Fitting a minibinder to a copper-binding protein

A protein surface that mixes oily side chains with charged ones poses a double problem: a partner must cover the oily parts without stranding polar groups away from water. The target here, a copper-binding protein from Pseudomonas aeruginosa, has such a site, and the binder is a helical miniprotein of 74 residues.

Target sequence: MKTRYLYATLLLALTFGAQAETMPGMAMEDMQTQQAAATATAEGTVKAIAPDRASITVAHGAVPTLRWPPMTMRFKITPEQSHGLTVGDRVTFDFRVDAGAASIVAIRRQ

Starting binder: SSEAEAAARARALAILRRYYDFFRNQLEDLREERDELRRRGGGGSDDDVEEFAETIRIMERFLREIEELIRALQ

Folding the sequences together gives this model.
Amino acid sequence: MKTRYLYATLLLALTFGAQAETMPGMAMEDMQTQQAAATATAEGTVKAIAPDRASITVAHGAVPTLRWPPMTMRFKITPEQSHGLTVGDRVTFDFRVDAGAASIVAIRRQ
Amino acid sequence: SSEAEAAARARALAILRRYYDFFRNQLEDLREERDELRRRGGGGSDDDVEEFAETIRIMERFLREIEELIRALQ
């Protein structure tokens, strides 16, 4: 009993703020499945581009499907995908979280 | 059942550990980027350096909370 309540309370707290009550049951099962295979969409501003252009740092808005608040995060990218991007660009992008990393699937300037 | 409860706890711990590792790696990357910005003499504005610092503090707090959750479930 106590352990089950602890699970529910703690998992809800990971929704980071006022969004804790949004579809908790679906989100837990879907998050586990989505992280294994799913693509998420975000938008934000490019804050840094690595010298080798293999990663970018983006200050992005919320990502509701993953229950992420607005944050600044590093994403893996290819030189082809990063072509023409500069710091300060506003972007819309699709990404995947695999094996502890976030990778750009598609990215475009707004 | 007792077995179902243990399985649910194991799944929750596995999820929390993956989130912890993912965000810890992000924090390391952010610290590296902040340090690089500082080394290059403020590439951009002081607001950019402070934005990274603010996010770093938020992520540090988040990681502590996940660590406490993991300990509570073990």
């Amino acid at each position: 009993m106590k352990t089950r309540y602890l699970y529910a309370t703690l998992l809800l707290a990971l929704t980071f703020g006022a969004q804790a009550e949004t579809m908790p049951g679906m989100a837990m099962e879907d998050m586990q499945t989505q992280q294994a295979a799913a693509t998420a969409t975000a938008e934000g501003t490019v804050k840094a581009i690595a010298p080798d252009r293999a990663s970018i740092t983006v200050a992005h808005g919320a990502v509701p499907t993953l229950r992420w608040p607005p944050m600044t995060m590093r994403f893996k990218i290819t030189p082809e995908q990063s072509h023409g991007l500069t710091v300060g660009d506003r972007v819309t992008f699709d990404f995947r979280v695999d094996a502890g990393a976030a990778s750009i699937v598609a990215i475009r300037r707004q | 059942s007792s077995e179902a409860e243990a399985a649910a706890r194991a799944r929750a711990l596995a999820i929390l550990r993956r989130y912890y590792d993912f965000f810890r790696n992000q924090l390391e990357d952010l610290r590296e980027e902040r340090d690089e910005l500082r080394r290059r003499g403020g590439g951009g504005s002081d607001d950019d350096v402070e934005e990274f610092a603010e996010t770093i503090r938020i992520m540090e707090r988040f990681l502590r909370e996940i660590e406490e959750l993991i300990r509570a479930l073990q």

Every structure and every effect on binding below is a computer prediction rather than a measurement. Each step mutates the best design so far, called the parent, and mutations always refer to the binder.

Is the N25G and L69A variant predicted to bind less or more avidly than the starting design? Less avidly, so the parent stays. Binder Asn25 grazes target Gly100, and binder Leu69 rests against target Leu10 and Leu14, but the variant cannot be placed reliably. Glycine may loosen the first helix, though this step cannot separate the mutations.

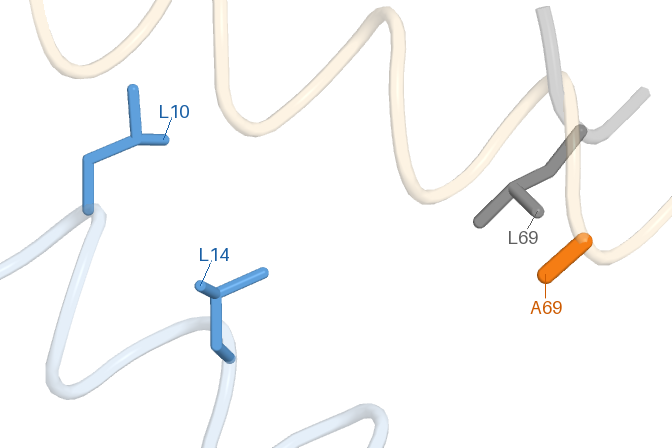
L69A, with the old side chain in gray, the new one in orange, and target Leu10 and Leu14 in blue. Dashes in these pictures mark polar contacts in a single prediction; the text counts only contacts that most of the models share.

True or false: the M59V variant and the parent are expected to bind about equally? False; the variant fares better and becomes the parent. Met59, in the binder's second helix, touches target Met73, whereas valine has no lasting partner. The shorter side chain may let the binder settle differently: its Asn25 now hydrogen-bonds to the backbone of target Gly100 and its Ile58 meets target Met71, although its Tyr19 and Leu30 lose contacts.

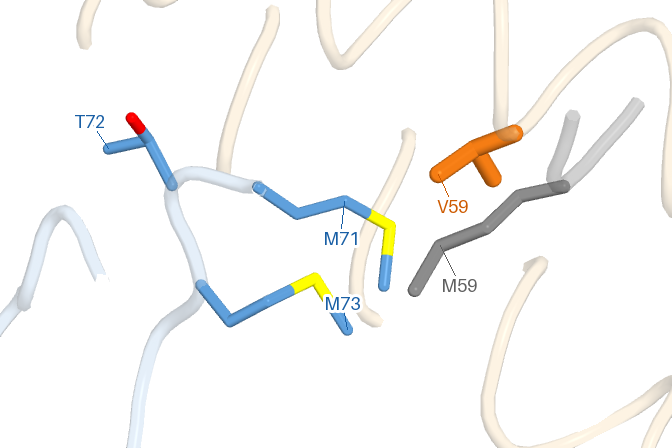
M59V beside target Met71, Thr72 and Met73.

With D48P and E51V, would you predict a stronger or weaker binder? Much weaker, and the pair is dropped. Binder Asp48 and Glu51 both form salt bridges with target Lys47, and the variant finds no convincing fit. Losing those charges could be responsible, as could putting proline into a helix.

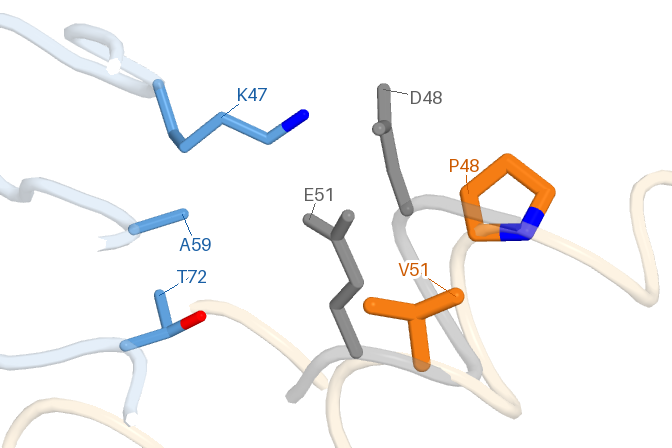
D48P and E51V overlaid on the parent's pose, with target Lys47, Ala59 and Thr72.

Do N25L and L30Y affect modelled binding? They seem to: it weakens greatly, so neither is kept. Binder Asn25 bonds to the backbone of target Gly100, and binder Leu30 only brushes target Thr72; the variant's placement is uncertain. Leucine's side chain cannot make that hydrogen bond, and tyrosine may be too bulky for its spot.

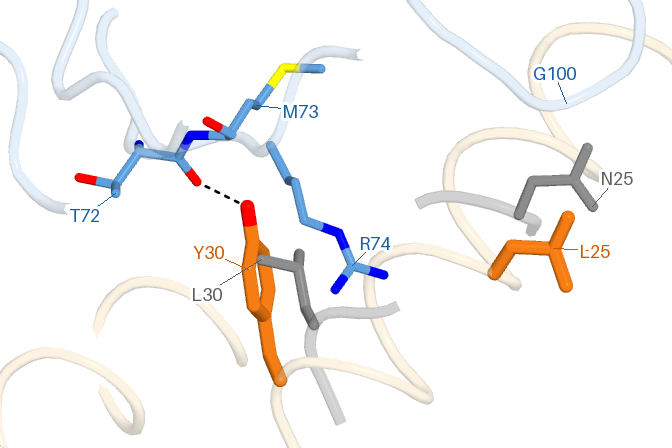
N25L and L30Y with target Thr72, Met73, Arg74 and Gly100.

Is the F62H variant computed to bind less or more avidly than the parent? Far less avidly, and it is discarded. Binder Phe62 lies against target Pro69 and Met71, while histidine yields no dependable complex. This single change suggests that the patch needs a hydrophobic partner, which a smaller, polar ring does not supply.

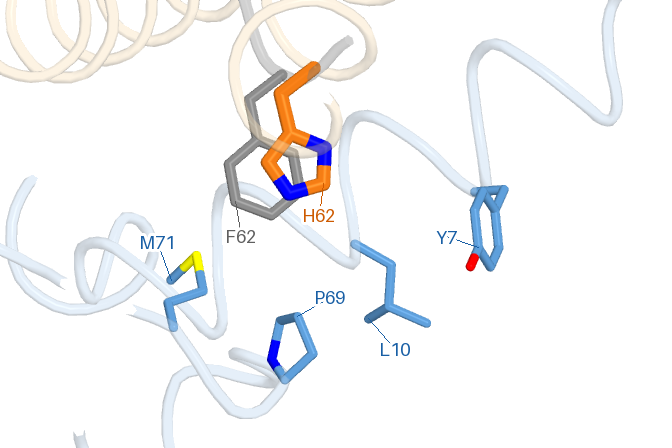
F62H with target Tyr7, Leu10, Pro69 and Met71.

The S45D variant and the parent are predicted to bind about equally: true or false? True, and the parent stays. The binder moves somewhat, but neither serine nor aspartate at this second-helix position keeps in touch with the target.

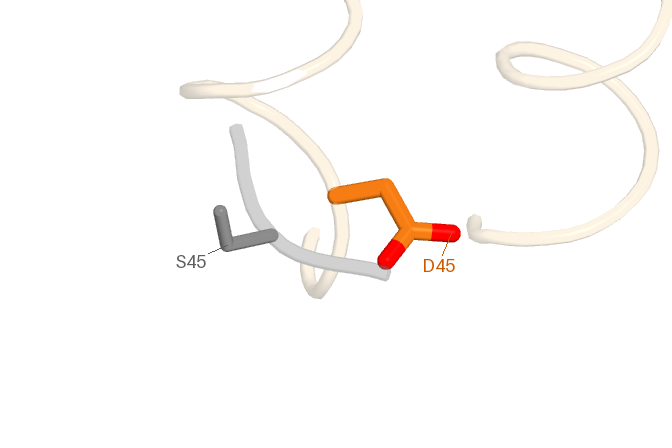
S45D, with no target residue near enough to draw.

If F22L and L69A are made, would you expect a stronger or weaker binder? Much stronger, and both carry forward. Binder Leu22 occupies the same pocket as the phenylalanine, lined by target Trp68, Met73, Val97, Gly100, Ala101 and Ala102, while Ala69 gives up a faint touch on target Leu11. As the binder shifts, its Arg11, Ile15 and Tyr19 reach target Gln32, Gln35 and Val97, respectively. Leucine may fit the pocket more easily, but this step alone cannot assign the credit.

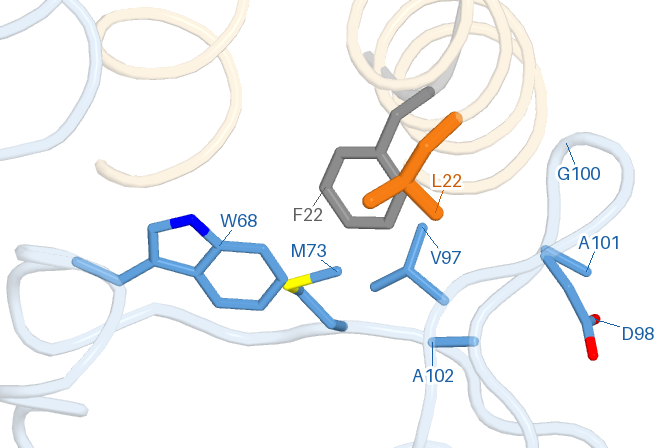
F22L among target Trp68, Met73, Val97 and Ala101.

Do R18A and I58T alter the computed binding? Apparently so: it falls sharply, and the parent is retained. Binder Arg18 leans on target Val97, and binder Ile58 on target Pro69 and Met71; neither replacement holds on. The salt bridge from binder Asp48 to target Lys47 also goes. Lost nonpolar coverage is a plausible cause, despite new contacts by binder Phe23 and Phe62.

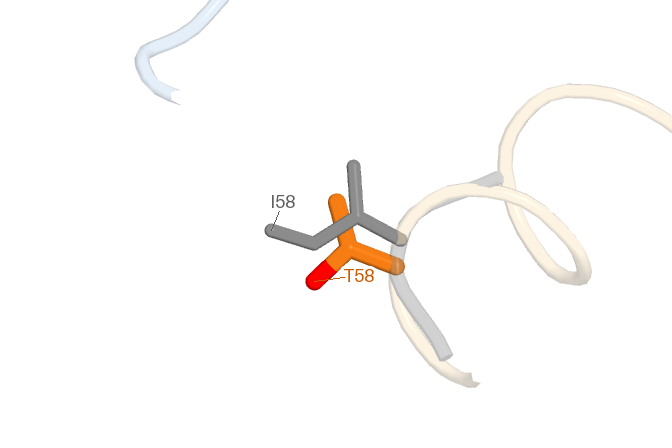
I58T, with the parent overlaid on the new pose and no target residue within drawing range.

Should the Y19G and L22I variant be expected to bind less or more avidly? Far less avidly, so it is set aside. Binder Tyr19 covers target Phe16, Trp68 and Val97, next to the pocket holding binder Leu22, and the variant has no trustworthy placement. Glycine removes the ring, while isoleucine branches closer to the backbone than leucine; either might spoil the fit.

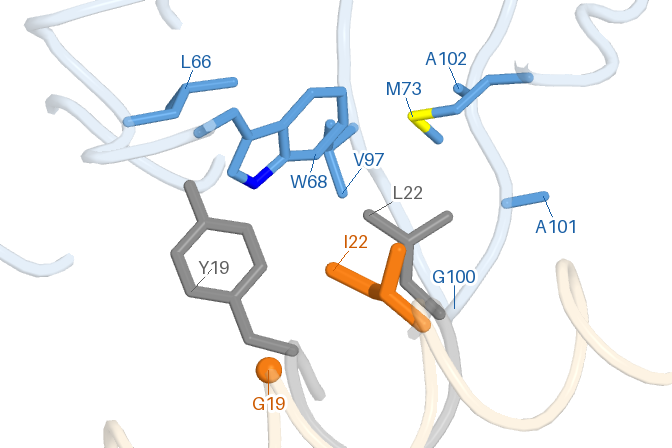
Y19G and L22I with target Leu66, Trp68, Met73 and Val97.

True or false: T55A leaves predicted binding about equal to the parent's? False; binding improves, giving a new parent. Binder Thr55 touches target Met71 and Thr72 and hydrogen-bonds to the latter's backbone, whereas alanine simply sits against Thr72. Binder Phe23 gains target Met71 and binder Phe62 gains target Trp68, while the recently added contacts of binder Arg11, Ile15 and Tyr19 lapse. Better seating of the rings may outweigh the lost hydrogen bond.

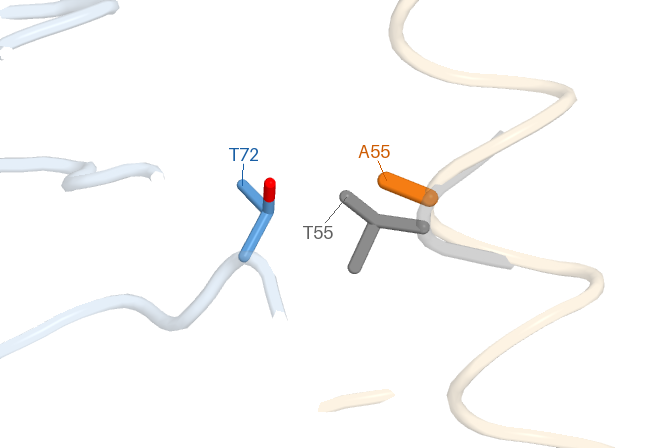
T55A and target Thr72, with the parent overlaid on the new pose.

Would D48L make a stronger or weaker binder in the model? Neither; it is comparable and is not adopted. By now binder Asp48 has no persistent target partner, and leucine finds none either.

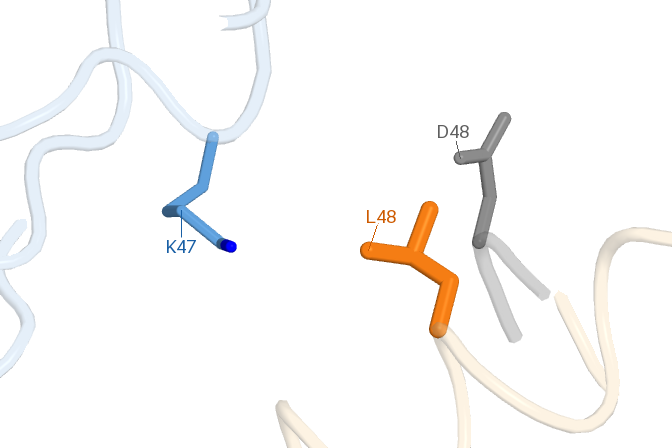
D48L near target Lys47.

Does E65T affect predicted binding? It doesn't appear to, and the parent stands. Binder Glu65 only skims target Arg4, so threonine probably has little to lose by letting go. Binder Arg18 also settles against target Val97, with no evident net benefit.

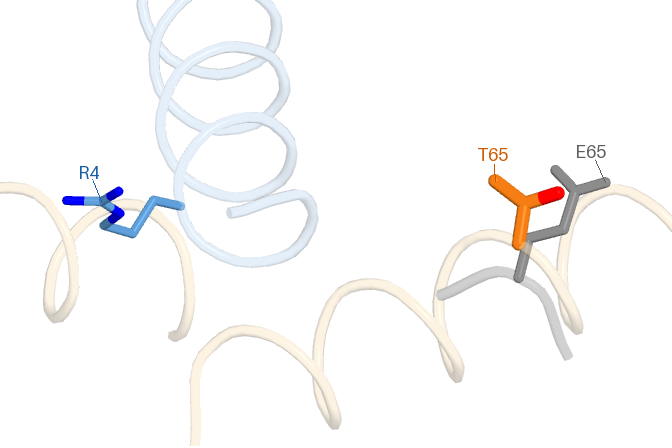
E65T near target Arg4.

Is the R11V and F23K variant modelled as binding less or more avidly? Far less avidly, and both are dropped. Binder Phe23 nestles among target Trp68, Met71 and Met73, but lysine makes no stable contact. The binder adopts a different pose, and its position 11 goes from brushing target Met31 to lying on Val97, Gly100 and Ala101. The cost of burying a charge could explain this, though F23K is not tested alone.

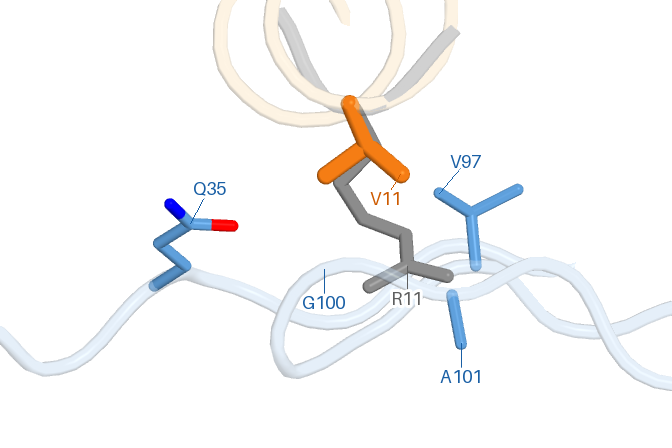
R11V with target Gln35, Val97, Gly100 and Ala101, the parent overlaid on the new pose.

The reversal L22F is expected to bind about as well as the parent: true or false? False; it does far worse, and leucine stays. Binder Leu22 touches target Trp68, Val97 and Ala101, and phenylalanine adds Met73, Gly100 and Ala102. Yet binder Tyr19, Phe23 and Gln26 lose their packing against target Trp68, Met73 and Arg74, respectively. This step isolates position 22 and suggests that the larger ring props its neighbours away from the surface.

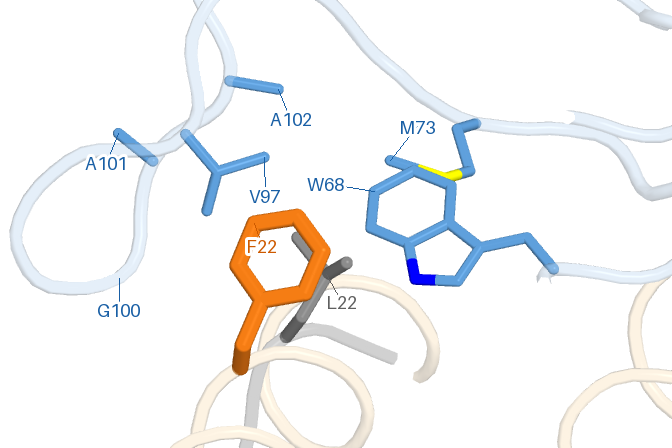
L22F among target Trp68, Met73, Val97, Gly100, Ala101 and Ala102.

With F62W, would you call the predicted binder stronger or weaker? Neither, so phenylalanine remains. Both rings cover target Trp68, Pro69 and Met71, and a new backbone hydrogen bond between binder Asp29 and target Arg74 brings no clear advantage. Given the histidine result, this position seems to favor a large, mostly nonpolar ring.

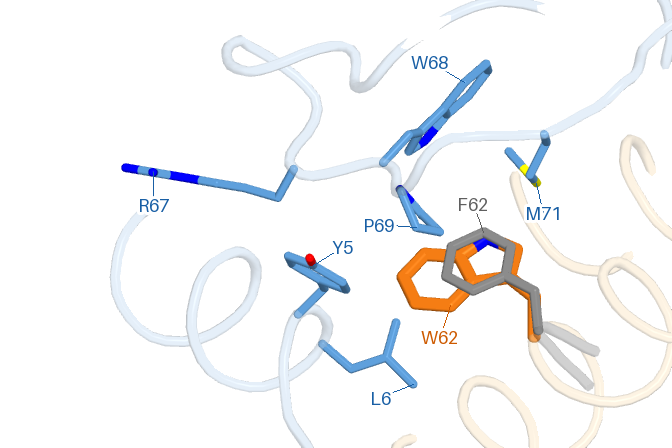
F62W with target Arg67, Trp68, Pro69 and Met71.

Does F52Y change the computed binding? It seems not, and the parent is unchanged. Either ring rests on target Thr57, with no apparent role for the added hydroxyl. Binder Ile15 regains target Gln35, to little effect.

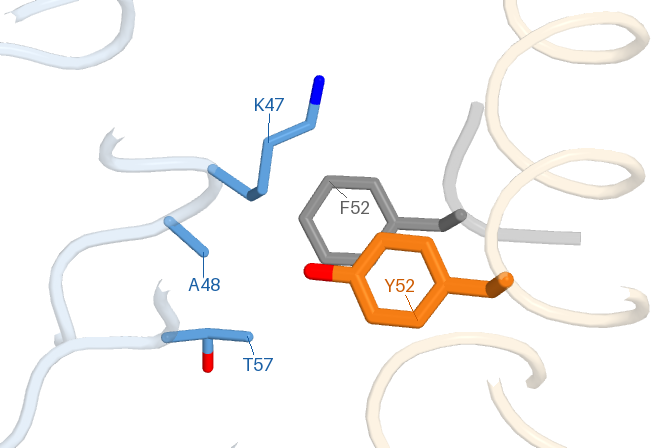
F52Y beside target Lys47, Ala48 and Thr57.

Is the R18K variant predicted to bind less or more avidly than the parent? About equally avidly, so arginine is kept. Both residues hydrogen-bond to the backbone of target Val97, and lysine also lies against it. Either long, basic side chain appears to serve.

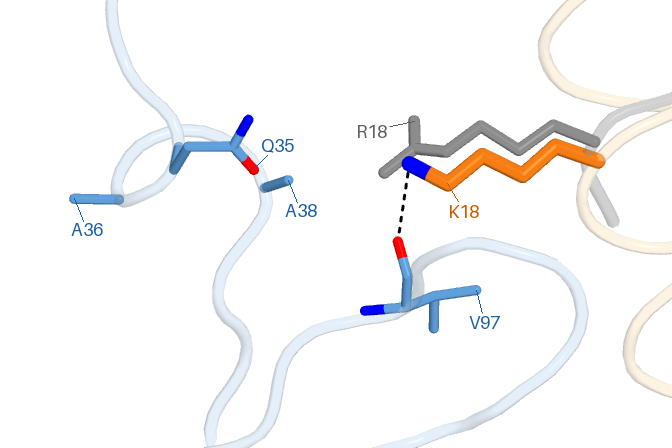
R18K with target Gln35, Ala36, Ala38 and Val97.

The best design overall carries F22L, T55A, M59V and L69A. It is predicted to bind far better than the start, with a confidently modelled interface.

Final binder: SSEAEAAARARALAILRRYYDLFRNQLEDLREERDELRRRGGGGSDDDVEEFAEAIRIVERFLREIEEAIRALQ

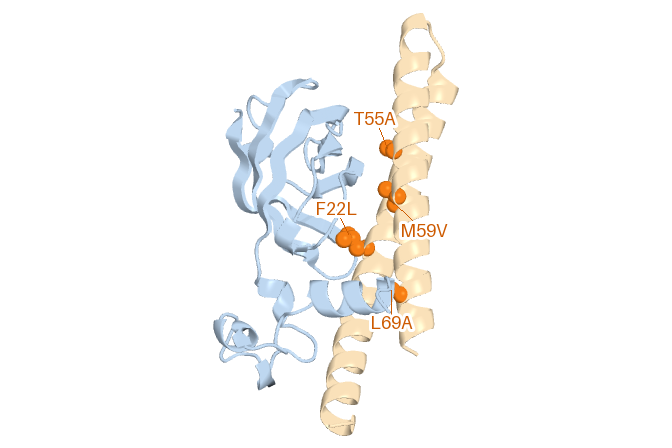
The final complex, with the target pale blue, the binder pale orange and the side chains changed from the start as orange spheres.

The predictions favor a hydrophobic centre fitted around target Trp68, Pro69, Met71, Met73 and Val97, carried by binder Tyr19, Leu22, Phe23 and Phe62. Single mutations support leucine over phenylalanine at 22, phenylalanine or tryptophan at 62, and the smaller alanine and valine at 55 and 59. How the whole face sits seems to matter more than how much any one side chain touches.

Around that centre, the favored design has polar partners. Binder Arg18, for which lysine can substitute, bonds to the target backbone, as do Asn25 and Gln26. Binder Asp29 and Glu33 pair with target Arg74, and binder Glu51 with target Lys47, though these salt bridges are not tested individually. The predictions argue against extra bulk at 22 and a polar ring at 62. Less certainly, because those mutations come in pairs, they also discourage charge at 23, glycine or proline within the helices, and giving up Asn25, Glu51 or Ile58.